# Side-chain preferences of a minibinder against an AraC family regulator

Target sequence: MEKDSNEKKAPAYLTKISSETFDKLKEQLLQLMVVEKKYRDRHFTAKKLAEALHTNTRYVSIVLNVRYHLNYSQFVNRLRIEEAMALLADKRYAGLRMDEISDMVGFANRQSFYRAFQLYTGVTPRQYQANYIQP

Starting binder sequence: MSASSFAVFLALLRLVLGFSDEEIKEVRKGSEESKEKLKESLEEKKEEYGEDKDEEIEFFLSLYEDSDPGVSDSDILKSFQKIKSR

Here is the predicted structure of the unmutated complex.
């Protein structure tokens, strides 16, 4: 058992995840979520991510919490909103309706999209678009 | 860059290099002033990762200004992983 060491270390159960394993999971997570854009799939759950990484949801939660201070839902919604902001600021997509953008980035419905968008940006998607498309 | 690739770039600045929300807001502006601030931020983080990362920084700056579709999102991720490796 761990003695009364005053050094700042992760809890004992976290020290069983080697630094190499932790970094490997992080790299694979970024490949799936950011490059392959699995956040666009509204059915891509934390369980499916854990399965794809050949691990469990507890380890996925540890990676997201330790590195990014987010739970799975927050992590996914941040990625979705980042892409939504890029789409809304792009004149090539000015003809898309808000539900079309919502669907493209993976929200199940417009209400969830608006709620997350306002949480991360402080404005509605329509207000955001007006600031970029309208010079 | 396409809107999707720009979003990947911003996400990786945040997730890999630890850029703050304020730094990301500045990068999103897309101005020449924003490019200079991005360069300064990258140089500061280079001190954390080693002085041999000039090629990666120049690559990031070229992505920021270039609409060339020849760079994949996978290549972008690889460059972020290289800047973090020692």
């Amino acid at each position: 058992m761990e003695k009364d060491s005053n050094e700042k270390k992760a809890p004992a159960y976290l020290t069983k995840i080697s630094s190499e394993t932790f970094d490997k999971l992080k790299e694979q997570l970024l490949q799936l979520m950011v490059v392959e854009k699995k956040y666009r799939d509204r059915h891509f759950t934390a369980k499916k991510l854990a399965e794809a990484l050949h691990t469990n949801t507890r380890y996925v939660s540890i990676v997201l919490n330790v590195r990014y201070h987010l739970n799975y839902s927050q992590f996914v919604n941040r990625l979705r909103i980042e892409e939504a902001m890029a789409l809304l600021a792009d004149k090539r997509y000015a003809g898309l309706r808000m539900d079309e953008i919502s669907d493209m980035v993976g929200f199940a419905n417009r209400q969830s999209f608006y709620r997350a968008f306002q949480l991360y940006t402080g404005v509605t998607p329509r207000q955001y678009q007006a600031n970029y498309i309208q010079p | 860059m396409s809107a999707s690739s720009f979003a990947v770039f911003l996400a990786l600045l945040r997730l890999v290099l630890g850029f703050s929300d304020e730094e990301i807001k500045e990068v999103r502006k897309g101005s020449e002033e924003s490019k200079e601030k991005l360069k300064e931020s990258l140089e500061e983080k280079k001190e954390e990762y080693g002085e041999d990362k000039d090629e990666e920084i120049e690559f990031f700056l070229s992505l920021y200004e270039d609409s060339d579709p020849g760079v994949s999102d996978s290549d972008i991720l690889k460059s972020f992983q290289k800047i973090k490796s020692r």

The target is an AraC family transcriptional regulator from Prevotellaceae, possibly a single domain of it, and the binder has 86 residues. All structures and binding effects described here are computed, and none has been measured.

In the starting model, binder helix 1 lies along a hydrophobic patch formed by target Leu30, Val34, Tyr68 and Phe75, and extends to Ala86 and Leu87. Helix 2 meets the charged pair Arg78 and Glu82 on the target, while helix 5 sits against its Gln31, Val35 and Lys37. Each candidate is made from, and compared with, the best design so far, called the incumbent.

## Helix 1 and the adjoining face of helix 5

S4E+S74Q replaces binder Ser4, which hydrogen-bonds to target Arg40, and Ser74, which grazes target Gln31 and Val35. The candidate ranks far worse than the starting design, which remains the incumbent. No reliable binding pose emerges, so the contacts cannot explain the result.

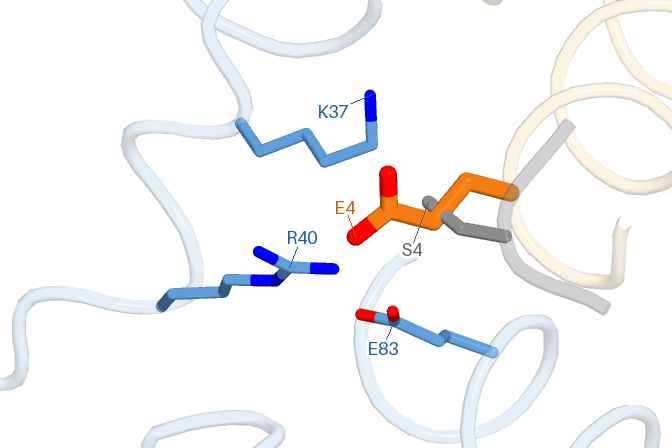
S4E, with the variant laid onto the earlier pose, beside target Lys37, Arg40 and Glu83 (old side chain gray, new one orange, target residues blue). Only one of the repeated predictions is pictured each time, with dashes for its possible hydrogen bonds; the text goes by what most predictions agree on, which may be fewer bonds.

A11Q+Q81M alters two light contacts, those of binder Ala11 with target Val34 and Leu79 and of binder Gln81 with target Glu27. Predicted binding is stronger, and the candidate becomes the incumbent. Gln11 packs against target Val34, Leu79 and Glu82 and hydrogen-bonds to the Leu79 backbone, while Met81 rests on target Glu27. Both longer reaches plausibly fill underused space, although neither mutation can be credited alone. The gain comes despite a lost salt bridge between binder Arg28 and target Glu82.

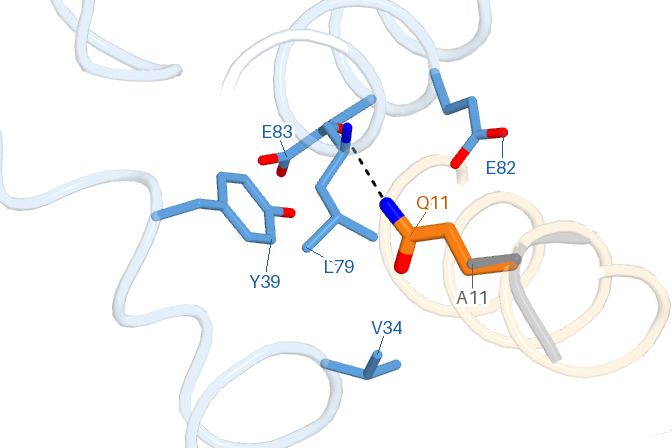
A11Q among target Val34, Tyr39, Leu79, Glu82 and Glu83.

In L12I+K78V, the original binder Leu12 packs against target Leu30 and Val34, and binder Lys78 only brushes target Glu27. This pair scores below the incumbent. Val78 keeps the faint contact, but Ile12 loses Leu30 and scarcely reaches Val34. Isoleucine branches closer to the backbone than leucine, which may leave it poorly shaped for this patch.

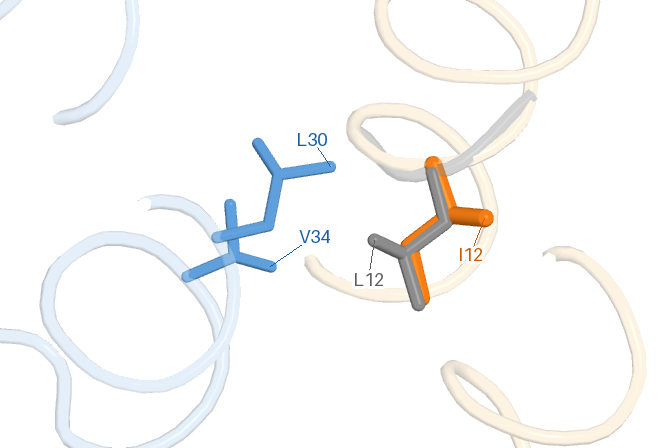
L12I beside target Leu30 and Val34.

A3D+L15S changes both ends of the helix 1 contact. Binder Ala3 nestles against target Ala86, Leu87, Asp90 and Tyr93, while binder Leu15 covers target Leu30, Tyr68 and Phe75 and makes a backbone hydrogen bond to Tyr68. The result is a large predicted loss. The pose shifts, Asp3 only skims target Arg92, and Ser15 retains just the backbone bond. Binder Asp21 also loses its salt bridge to target Arg78. Polar side chains probably cannot replace the nonpolar packing at one or both sites.

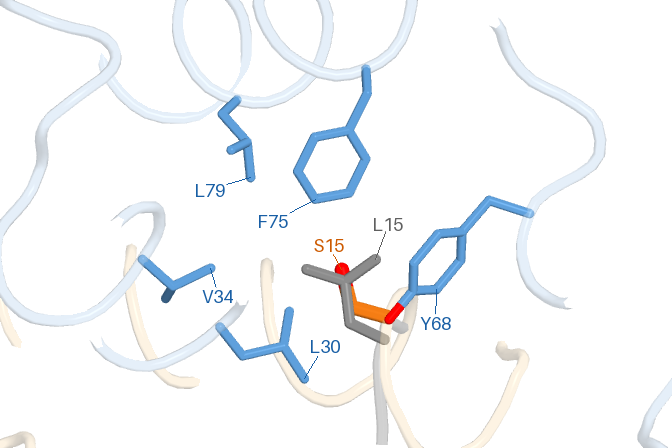
L15S with target Leu30, Val34, Tyr68, Phe75 and Leu79.

V8I+L12I mutates binder Val8, which rests on target Val34, together with Leu12, which spans target Leu30 and Val34. The candidate ranks much lower. Ile8 additionally reaches target Lys37, but Ile12 again withdraws from Leu30. Binder Gln11 loses its bond to the target backbone, and the salt bridges from binder Arg14 to target Glu82 and binder Asp73 to target Lys37 break. Even conservative substitutions here seem able to unsettle the neighbouring contacts.

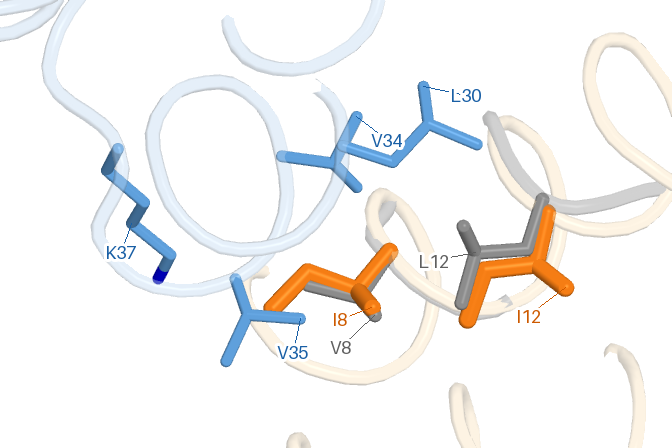
V8I and L12I near target Leu30, Val34, Val35 and Lys37.

## The surface around target Arg78 and Glu82

Q11W+K78N removes binder Gln11, with its packing on target Val34, Leu79 and Glu82 and its bond to the Leu79 backbone, along with the marginal contact of binder Lys78 to target Glu27. Predicted binding is much weaker. Trp11 lies against target Leu30, Met33, Phe75, Arg78 and Leu79 and bonds to the Phe75 backbone instead, while Asn78 has no stable partner. The indole may be too bulky to sit where glutamine does. Its broader contact does not yield a better design in this pairing.

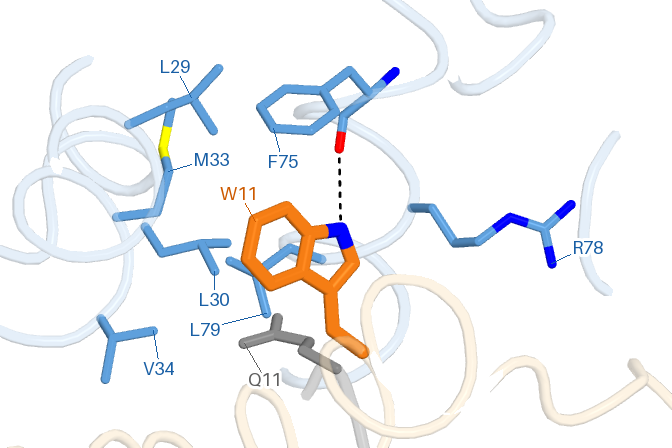
Q11W amid target Leu29, Leu30, Met33, Val34, Phe75, Arg78 and Leu79.

R28Y+M81Y puts aromatic rings in place of binder Arg28, which leans on target Met85, and Met81, which leans on target Glu27. It scores far below the incumbent. Tyr28 keeps Met85, adds target Tyr128 and makes a backbone hydrogen bond to target Tyr132, whereas Tyr81 only grazes target Glu27 and Leu30. Binder Gln11 and Leu12 both lose their packing on target Val34, suggesting that the peripheral changes come at the expense of the central fit.

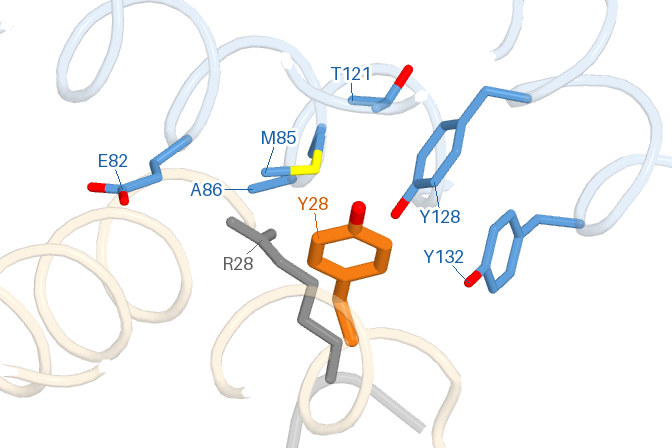
R28Y near target Glu82, Met85, Ala86, Thr121, Tyr128 and Tyr132.

L10I+S79A changes two binder residues that have no persistent target contact in the incumbent. The candidate ranks higher and is carried forward as the new incumbent. Ile10 lightly touches target Glu82, Ala79 stays out of contact, and binder Arg28 gains a hydrogen bond to the Glu82 backbone. These small differences do not clearly explain the gain. Alanine favors helices more than serine does, so a steadier helix 5 is one possibility.

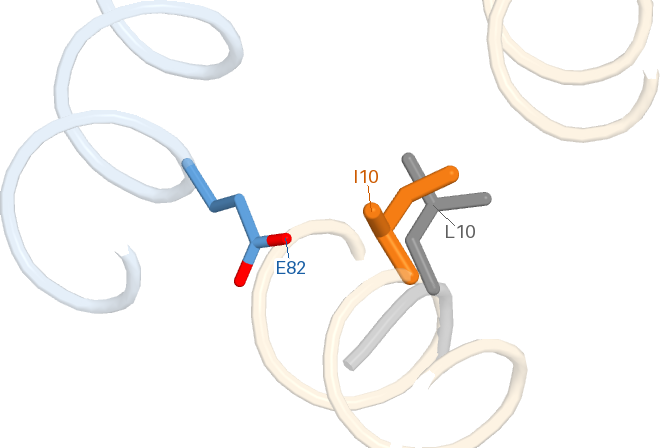
L10I beside target Glu82.

V8D+R14N replaces binder Val8, on target Val34, and binder Arg14, which forms a salt bridge with target Glu82 and packs against target Arg78 despite their like charges. A large predicted loss follows. Asp8 pairs with target Lys37 and Asn14 hydrogen-bonds to Arg78, but neither position 8 nor binder Leu12 now packs on Val34. The new polar contacts apparently do not repay the loss of hydrophobic cover and of the Arg14 salt bridge.

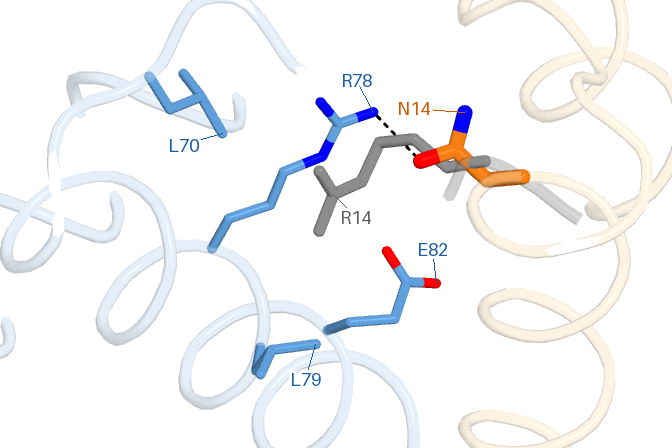
R14N with target Leu70, Arg78, Leu79 and Glu82.

## Helix 5, its helix 1 neighbours and the outer surface

K46L+L77F combines binder Lys46 in helix 3, which makes no lasting target contact, with Leu77, which packs against target Leu30, Gln31 and Val35. The candidate ranks about level with the incumbent, which stays. Leu46 remains off the target, while Phe77 preserves the leucine's contacts and adds target Glu27. This site seems to accept a larger hydrophobe without rewarding it.

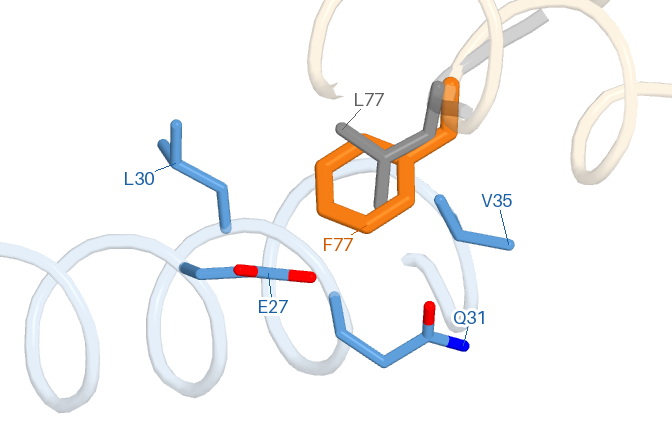
L77F against target Glu27, Leu30, Gln31 and Val35.

V8I+L77Q again changes binder Val8, on target Val34, and Leu77, on target Leu30, Gln31 and Val35. It ranks far worse. Ile8 packs on target Lys37 rather than Val34, and Gln77 holds only Val35. Both mutations give up contact with the hydrophobic patch, which likely accounts for the drop.

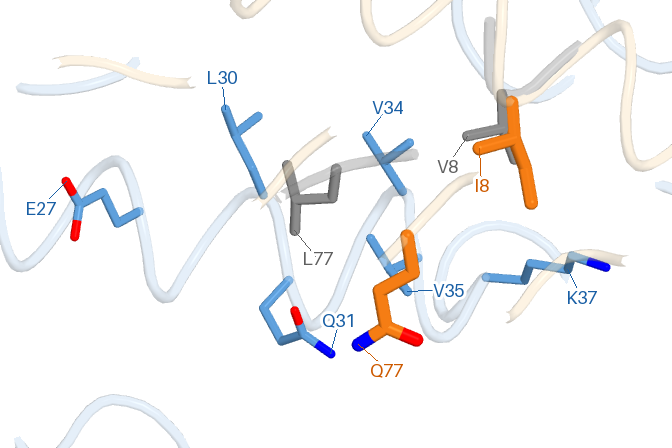
L77Q and V8I with target Glu27, Leu30, Gln31, Val34, Val35 and Lys37.

K46L+D54K alters binder positions in helices 3 and 4, neither in steady contact with the target. Predicted binding is essentially unchanged, and the incumbent is kept. The new side chains also stay clear of the target, consistent with the neutral result.

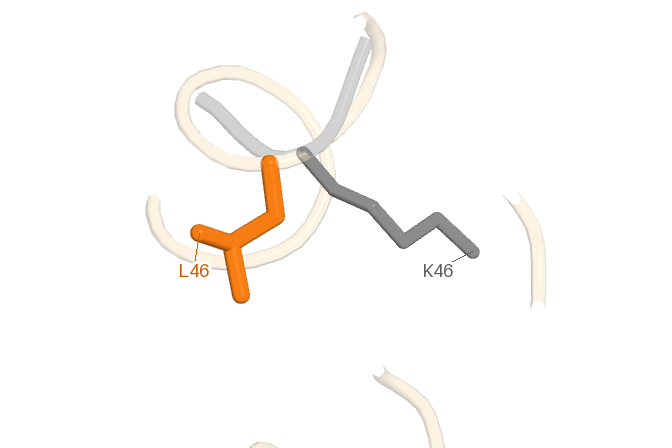
K46L, with no target residue close enough to be drawn.

Q11R+D73N replaces binder Gln11, seated on target Val34, Leu79 and Glu82, and binder Asp73, which packs on target Val35 and forms a salt bridge with target Lys37. The pair scores far below the incumbent. Arg11 keeps the bond to the Leu79 backbone, and adds a hydrogen bond to target Tyr39 and a salt bridge to Glu82. However, neutral Asn73 keeps only the Val35 contact, and binder Ala3 leaves target Ala86 and Leu87. Either the lost charge pair or a nudge to helix 1 from the longer arginine could be responsible.

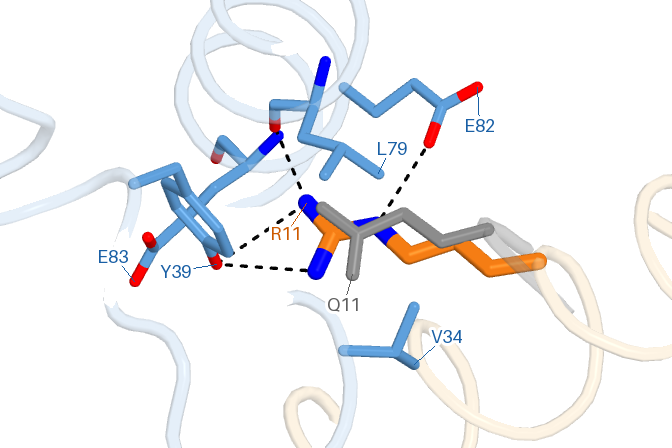
Q11R among target Val34, Tyr39, Leu79, Glu82 and Glu83.

E56Y+L77F pairs a change at binder Glu56, which has no regular target partner, with one at Leu77, on target Leu30, Gln31 and Val35. It scores about the same as the incumbent and is not adopted. Tyr56 does not engage the target, and Phe77 once more adds target Glu27 to the existing contacts. This supports the view that leucine and phenylalanine serve similarly here.

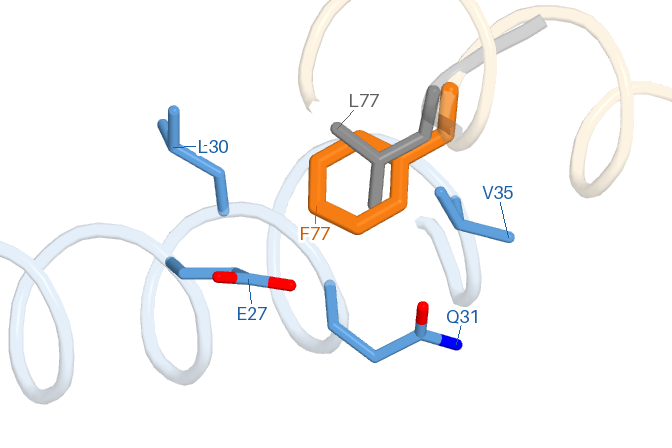
L77F beside target Glu27, Leu30, Gln31 and Val35.

E65S+R86K changes a binder residue in helix 4 and the binder's C-terminal residue, both without stable target contacts. There is no clear predicted gain or loss, so the incumbent stands. Neither replacement engages the target. Binder Lys84 moves away from the like-charged target Lys26, with no evident benefit.

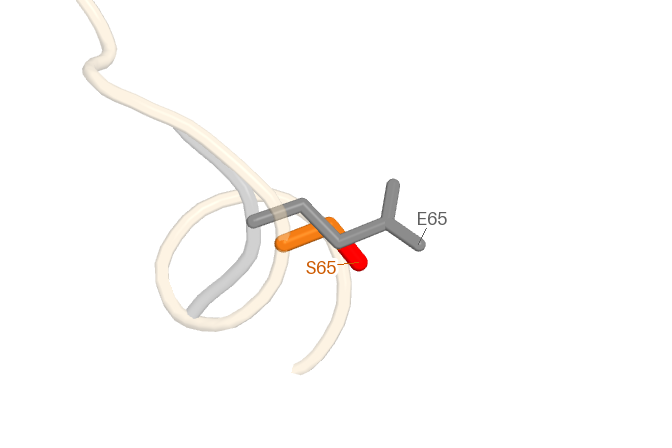
E65S, with no target residue near enough to be drawn.

## The patch around target Leu30 and Val34

L12I+L15V substitutes two binder leucines: Leu12, on target Leu30 and Val34, and Leu15, on target Leu30, Tyr68 and Phe75. The candidate ranks much lower. Ile12 touches Val34 but misses Leu30, and Val15 keeps its packing partners but loses the backbone hydrogen bond to Tyr68. Both replacements are β-branched, and probably suit this helix and its reach into the patch less well than leucine.

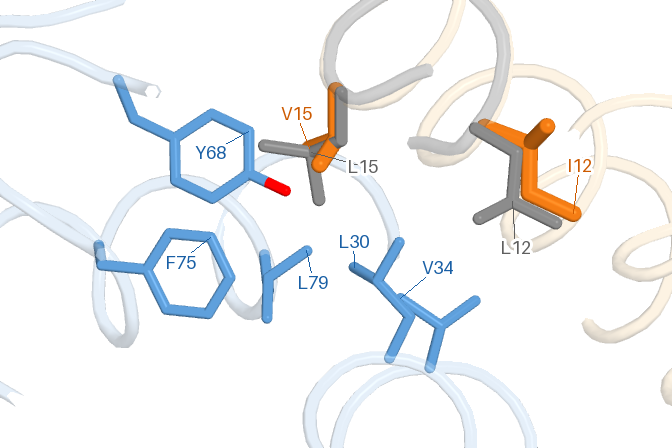
L15V and L12I with target Leu30, Val34, Tyr68, Phe75 and Leu79.

L12R+S74M changes binder Leu12, on target Leu30 and Val34, and Ser74, at the edge of target Gln31 and Val35. Predicted binding is far weaker. Arg12 barely reaches Val34, and Met74 finds no consistent partner. Binder Leu77 also lets go of target Leu30 and Gln31, and the bridge from binder Asp73 to target Lys37 breaks. A charged side chain is likely ill suited to this nonpolar site, and the contacts suggest that helix 5 is disturbed too.

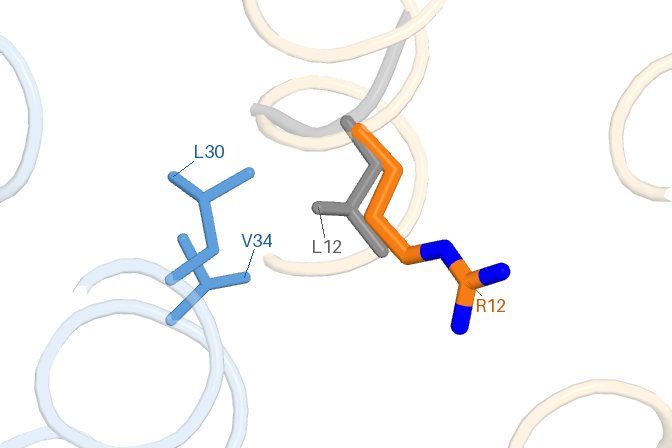
L12R near target Leu30 and Val34.

## The resulting design

The best design overall carries L10I+A11Q+S79A+Q81M. It ranks far better than the starting design, and its interface is predicted with confidence.

Final binder sequence: MSASSFAVFIQLLRLVLGFSDEEIKEVRKGSEESKEKLKESLEEKKEEYGEDKDEEIEFFLSLYEDSDPGVSDSDILKAFMKIKSR

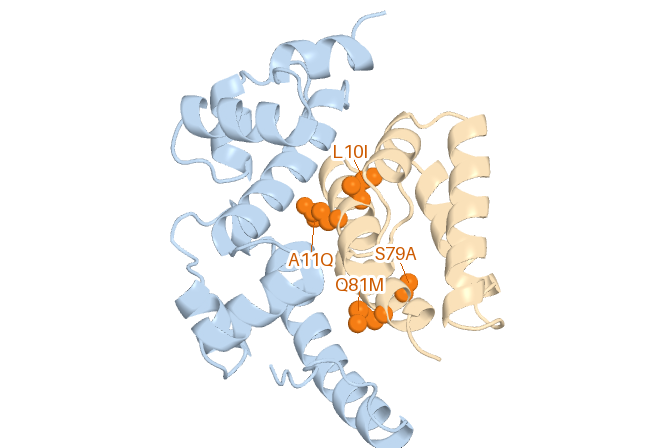
The whole final complex, with the target pale blue, the binder pale orange and the side chains that differ from the start as orange spheres.

## What the target wants from a binder

The predictions favor a closely fitted hydrophobic core over target Leu30, Val34, Tyr68 and Phe75, made by binder Val8, Leu12 and Leu15, with leucine or phenylalanine at position 77. They also favor glutamine at binder position 11, where it reaches the target Leu79 backbone, together with a flexible methionine at 81, and the pairing of Ile10 with Ala79.

Around this core, the best model keeps a small Ala3 against target Ala86 and Leu87 and a hydrogen bond from Ser4 to target Lys37. Binder Arg14, Asp21 and Asp73 complement the charges of target Glu82, Arg78 and Lys37, respectively, and binder Arg28 lies on target Met85. Binder positions 46, 54, 56, 65 and 86 tolerate the changes tried.

The predictions argue against polar or charged residues in the core, isoleucine at 8 or 12, valine at 15, tryptophan or arginine at 11, and tyrosines at 28 and 81. Because every mutation is tested in a pair, these individual preferences are inferences. The recurring pattern is that added contacts bring no predicted gain when packing on target Leu30 or Val34 is given up.